The target is a ParB N-terminal domain-containing protein from the Terrabacteria group.

Target sequence: MATYYDIKCLPLVNNVDKEKVEEIKNSILTNGWKGCPILYTDLGLVTGSHRLAALQSIEETEDYNDVLDENIAEDVSDIINDYCEKNDTYWDEIDFSYLRDIFAGTWVEEYKDEIEEW

Starting minibinder sequence: PTPDERELIRLKKLAIKARKKYKNYNRIRAMAEWQISKAKMALESGDPKLIKKAINGAKRFMKVVERKDQ

In silico complex, binder last:
């Protein structure tokens, strides 16, 4: 588990919709962090570009918020390595727009309705 | 610099080249940027554990680049 400060410098992997980022930011400020952690690896961000952008906006524009120190991110490198070994494939051949192939049967599947790239 | 620091400097330079080569491939460019950022932070810290971790990630990234180059 990791906090915003562990991942704040991860490059975003998708273009972000400013309106969606603002909606997520306001939800976090009102309701706290809920749902799927931001997923990342040693190679970078897997999913969660809008949520990371929202956290970056919170850090830039708000007084301190507890969410910045909460465990809201998870390193999923081992899951991806296991998938690659099982399927005789490589990280550069993975279609990160279809995460279900990688994460079905793992704890990530519990969050499938929240993951755009499922 | 220590041998691990020399290795990480070498890997950072390779990631910079990959970032330029694959600037139009969003995921590969983002991967390269992350390796560069981690290498910079680890080298600035001097922490041997962070340097070794950054080396391992950068090596995995370079395997991705090698396969894409083919």
């Amino acid at each position: 588990m990791a906090t915003y400060y562990d991942i704040k410098c991860l490059p975003l992997v998708n273009n972000v919709d400013k309106e969606k980022v603002e909606e997520i930011k306001n939800s976090i400020l009102t309701n706290g962090w809920k749902g799927c952690p931001i997923l990342y690896t040693d190679l970078g961000l897997v999913t969660g570009s809008h949520r990371l952008a929202a956290l970056q906006s919170i850090e830039e524009t708000e007084d301190y918020n507890d969410v910045l120190d909460e465990n809201i991110a998870e390193d999923v490198s081992d899951i991806i390595n296991d998938y690659c070994e099982k399927n005789d494939t490589y990280w550069d051949e993975i279609d990160f727009s279809y995460l279900r192939d990688i994460f079905a049967g793992t704890w990530v599947e519990e969050y499938k309705d929240e993951i755009e790239e499922w | 610099p220590t041998p691990d620091e020399r290795e990480l400097i070498r890997l950072k330079k390779l990631a910079i080249k990959a970032r330029k080569k694959y600037k139009n491939y969003n995921r590969i460019r983002a991967m390269a940027e992350w390796q560069i950022s981690k290498a910079k932070m680890a080298l600035e810290s001097g922490d041997p554990k962070l340097i070794k971790k950054a080396i391992n990630g950068a090596k995995r990234f370079m395997k991705v680049v090698e396969r894409k180059d083919q």

Every structure and every verdict on binding here comes from a computed model of the interface, not from measurement.

The first mutant, K52->Q in binder helix 3, is predicted to be harmless. Neither side chain keeps a contact with the target, which probably explains the indifference. The starting design remains the parent sequence.

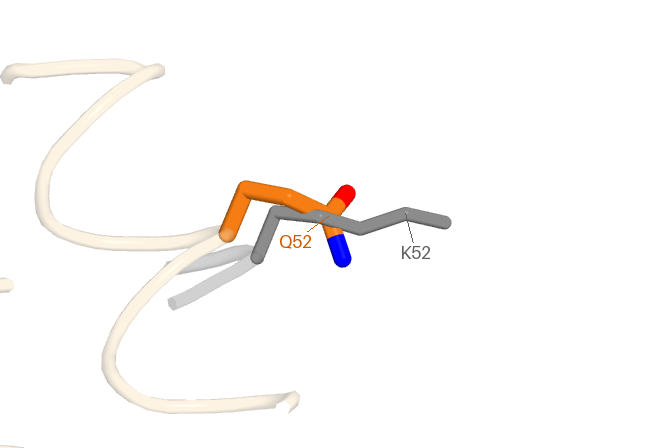
Binder mutation K52->Q, with the old side chain gray and the new one orange; target residues, blue in the close-ups, are too distant to appear here. Only one of the repeated predictions is pictured each time, with dashes for its possible hydrogen bonds; the discussion ignores those that don't recur across predictions.

W34->L, in binder helix 2, is predicted to be harmful. The tryptophan lies against target C9, L10, P11, L43 and G44, whereas the mutant cannot be placed reliably on the target. Leucine is probably too small to span the loop surface that the broad indole ring covers. W34 stays.

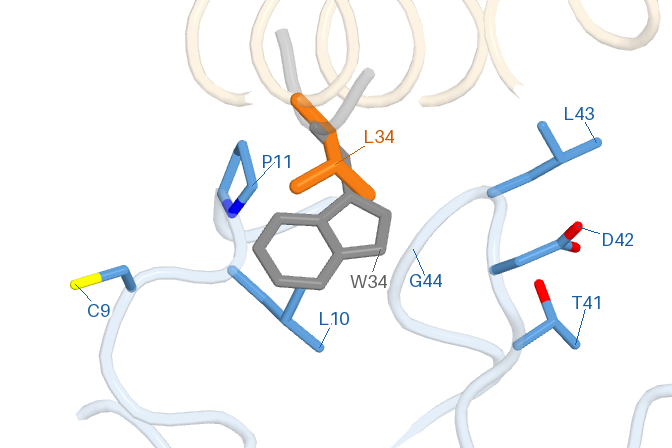
Binder W34->L beside target C9 to P11 and T41 to G44.

Combining A30->L, E33->Q and K38->M in helix 2 is also predicted to be harmful. In the parent sequence, A30 grazes target P11, L12 and V13, E33 rests on target P11, and K38 hydrogen-bonds to the backbone of target D42. Crowding by leucine or loss of that bond could matter, but the mutant has no dependable placement to inspect. All three mutations are dropped.

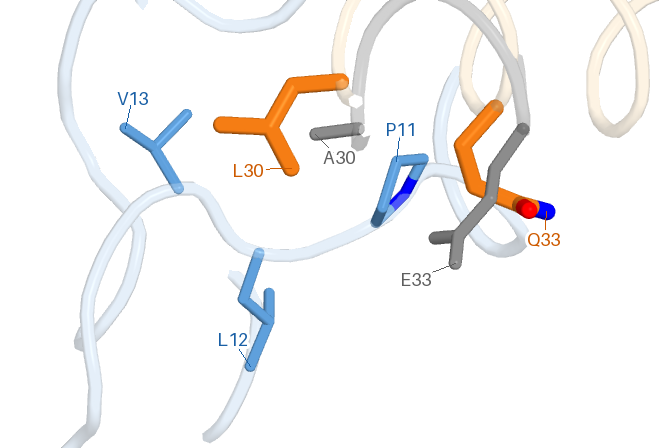
Binder A30->L and E33->Q with target P11, L12 and V13.

For W34->I, Q35->I and F61->V together, the prediction is harmful, and the parent sequence stands. They remove the indole, the amide that hydrogen-bonds to the target D42 backbone, and a helix 3 ring that touches target L43. How the mutant would sit is uncertain, and any of these losses could contribute.

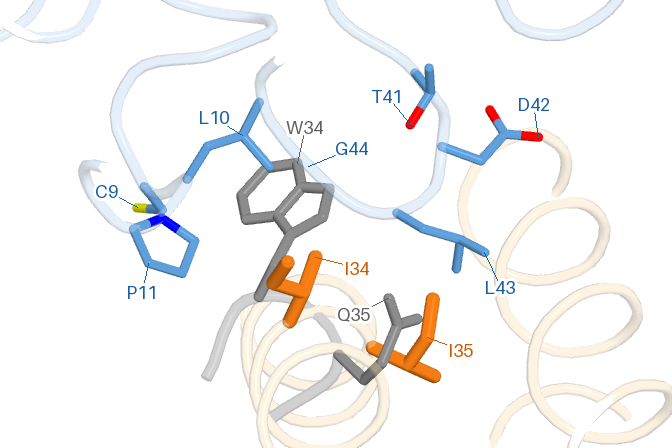
Binder W34->I and Q35->I with target C9 to P11 and T41 to G44.

The mutant carrying M31->Y, W34->S and F61->L is predicted to be very harmful. All three original side chains meet target L43, and no convincing complex emerges without them. Serine offers almost none of tryptophan's surface, making it a natural suspect, though the other mutations may add to the damage. None is kept.

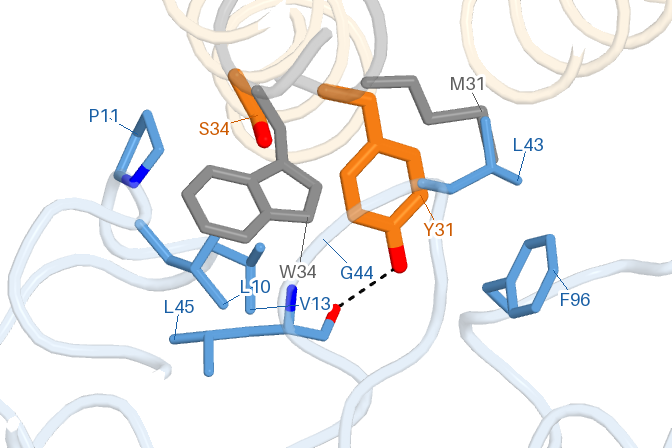
Binder W34->S and M31->Y among target residues including P11, V13, L43 and F96.

Pairing K38->E with F61->L is predicted to be strongly harmful and is not carried forward. Glutamate cannot donate lysine's hydrogen bond to the target D42 backbone and may be repelled by that aspartate, while leucine replaces the ring beside target L43. With the mutant's position unresolved, both explanations remain inferences.

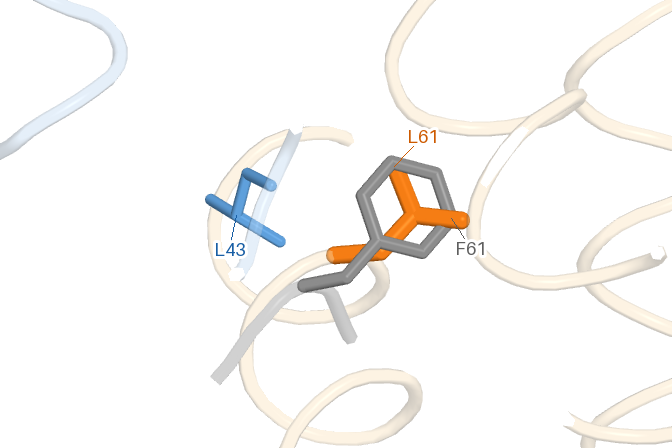
Binder F61->L next to target L43.

R27->L, in helix 2, is predicted to be harmless. The arginine leans on target V13 and F96 and hydrogen-bonds to the backbone of target L45 and V46, while leucine holds no lasting contact. The contacts do not explain why so much can be given up. With nothing gained, the parent sequence keeps R27.

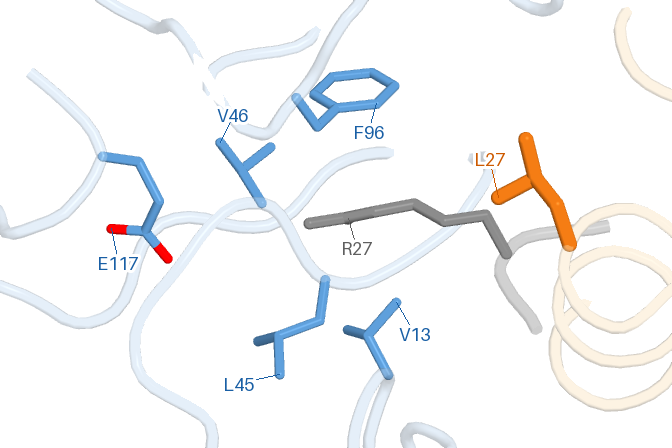
Binder R27->L with target V13, L45, V46, F96 and E117.

Further along helix 2, S37->I is predicted to be very helpful. Serine only brushes target C9, but isoleucine settles against target P11. A branched hydrocarbon suits the nonpolar proline ring, and it probably extends the patch that binder E33 and W34 already form there. This mutant becomes the parent sequence.

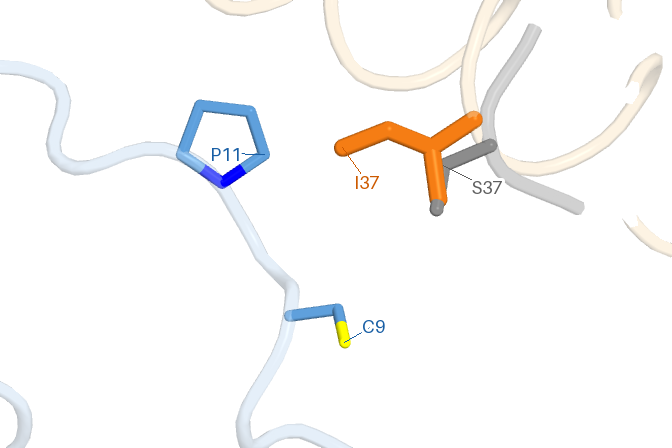
Binder S37->I beside target C9 and P11.

On that background, Q35->K with R67->Q is predicted to be very harmful. Q35 had bonded to the target D42 backbone, and R67, in helix 3, had formed salt bridges with target D92 and E93. The mutant gives no trustworthy arrangement, and the two effects cannot be separated. Both mutations are discarded.

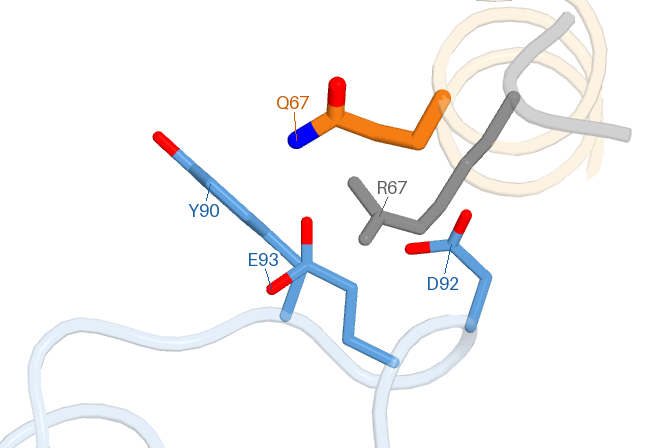
Binder R67->Q with target Y90, D92 and E93.

Q35->N alone is predicted to be strongly harmful. Asparagine keeps the amide but is one methylene shorter, apparently too short to reach the target D42 backbone. It merely skims target L43, and binder M31 loses its own packing against that leucine. The parent sequence is unchanged.

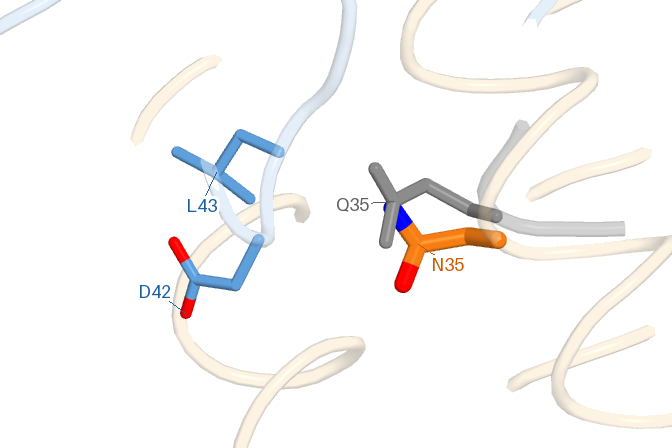
Binder Q35->N near target D42 and L43.

At the same position, Q35->R is likewise predicted to be very harmful. Arginine preserves the backbone hydrogen bond to target D42 and even adds a salt bridge to it. However, binder K38 loses its bond to that residue, and M31 again leaves target L43. Glutamine, which stays, seems to be the size that reaches the loop without disturbing its neighbours.

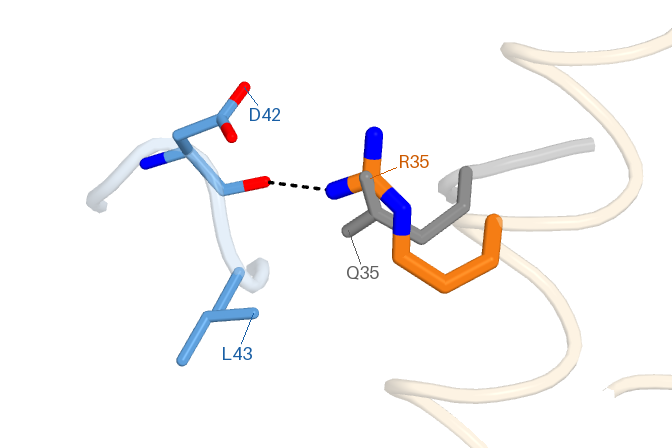
Binder Q35->R near target D42 and L43.

The combination of R27->M, A30->L and F61->I is predicted to be very harmful and is set aside. In the parent sequence, R27 bonds to the target backbone at L45 and V46, A30 now nestles against target V13, and F61 only grazes target L43. The mutant cannot be positioned with confidence. Both mutants containing A30->L fare poorly, hinting at limited room there, but neither isolates it.

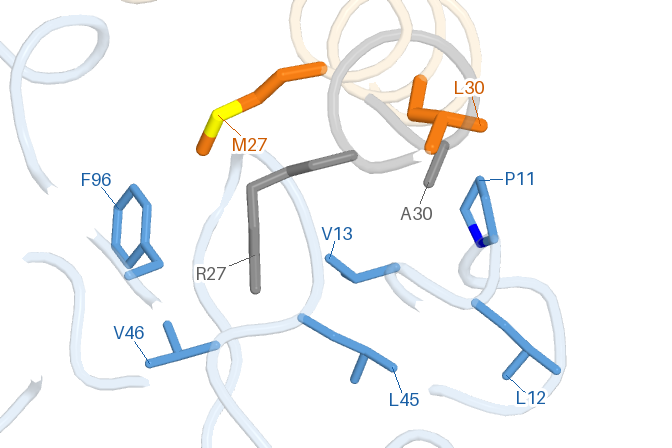
Binder R27->M and A30->L with target P11 to V13, L45, V46 and F96.

Together, N26->T and R67->V are predicted to be helpful. In helix 2, threonine packs against target V13, where asparagine had only brushed V13 and N15. Valine gives up the salt bridges to target D92 and E93 but still touches D92. Meanwhile, target L43 gains contact with binder V64 and loses it with W34. Better packing may outweigh exposed charge pairs, though neither mutation can be credited alone. Both enter the parent sequence.

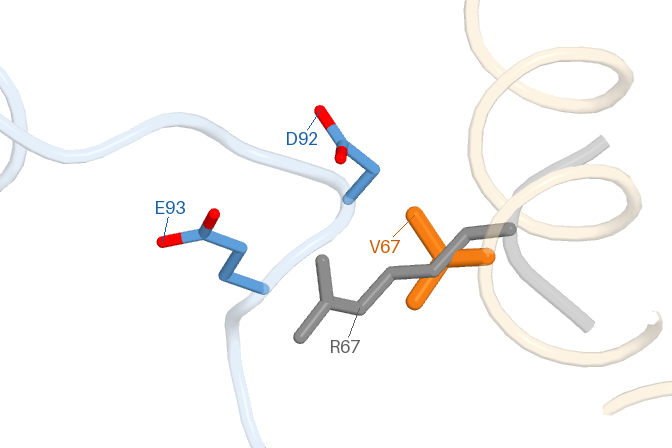
Binder R67->V with target D92 and E93.

The prediction for K20->E, Y25->D and T26->L in combination is helpful. Binder positions 20, in helix 1, and 25, in the following loop, make no persistent target contact before or after. At position 26, the contact shifts from target V13 to N14. The gain could reflect leucine's longer reach or an indirect effect of the added negative charge. All three mutations are carried forward.

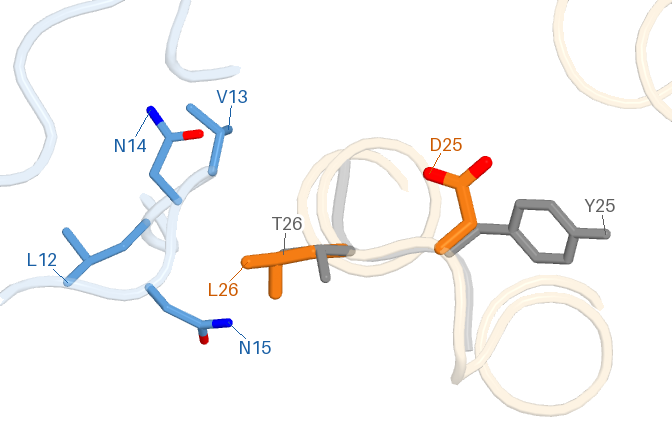
Binder T26->L and Y25->D alongside target L12 to N15.

R60->P, in helix 3, is predicted to be very harmful. Arginine forms a salt bridge with target D42 and lies against target L43 and W91; proline retains only the L43 contact. Binder W34 regains target L43, but V64 loses it, and R27 loses a salt bridge it has by now formed with target E117. Proline may distort the helix as well as removing the charge. R60 is retained.

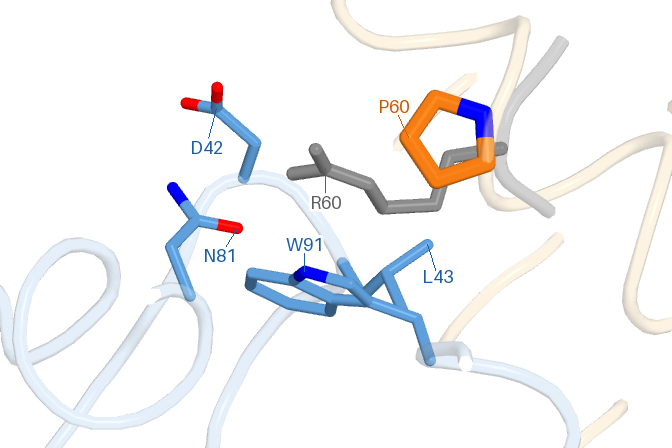
Binder R60->P with target D42, L43, N81 and W91.

L26->Y with R60->K is predicted to be strongly harmful, so neither is adopted. Tyrosine covers target V13, N14 and N15 and hydrogen-bonds to N15, while lysine keeps the salt bridge to target D42 and the packing against L43 and W91. The only visible loss is between binder V64 and target L43, so the contacts do not readily explain so large a drop.

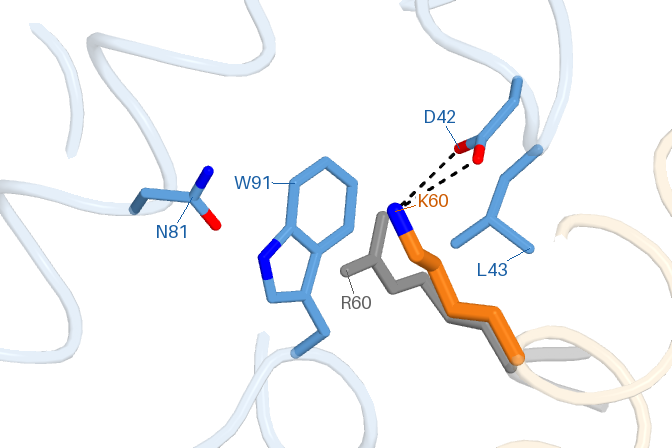
Binder R60->K with target D42, L43, N81 and W91.

The best design therefore carries K20->E, Y25->D, N26->L, S37->I and R67->V. It has a confidently modelled interface and is predicted to bind far better than the starting design.

Final sequence: PTPDERELIRLKKLAIKAREKYKNDLRIRAMAEWQIIKAKMALESGDPKLIKKAINGAKRFMKVVEVKDQ

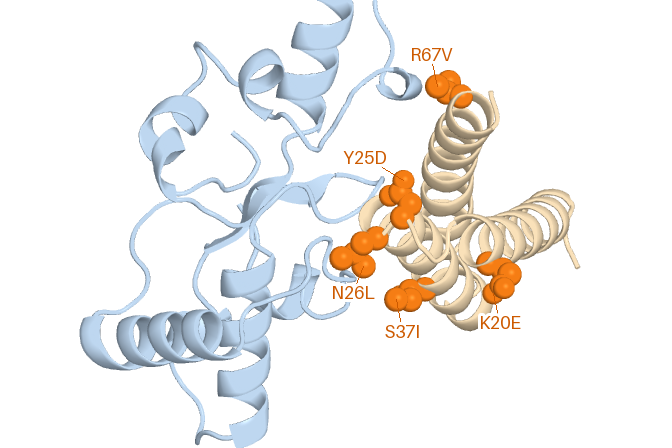
The final complex, with the target pale blue, the binder pale orange and the side chains that differ from the start as orange spheres.

Against this target, the predictions favor two helices laid across its loops. Helix 2 should cover target C9 to V13 with tryptophan at binder position 34 and a branched hydrophobic residue at 37, where isoleucine gives the only gain traced to a single mutation. Target D42 is best met by binder Q35 and K38 at its backbone and R60 at its carboxylate, with nonpolar M31 and V64 against neighbouring target L43. Leucine at 26 and valine at 67 are favored, though only tested alongside other mutations, and R27 can give way to leucine despite its many contacts.

The predictions argue against shrinking W34, replacing Q35 with a shorter or positively charged residue, and putting proline at 60. Less certainly, since the evidence comes from combined mutations, they disfavor bulk at 30, loss of lysine at 38 and smaller aliphatic residues in place of F61.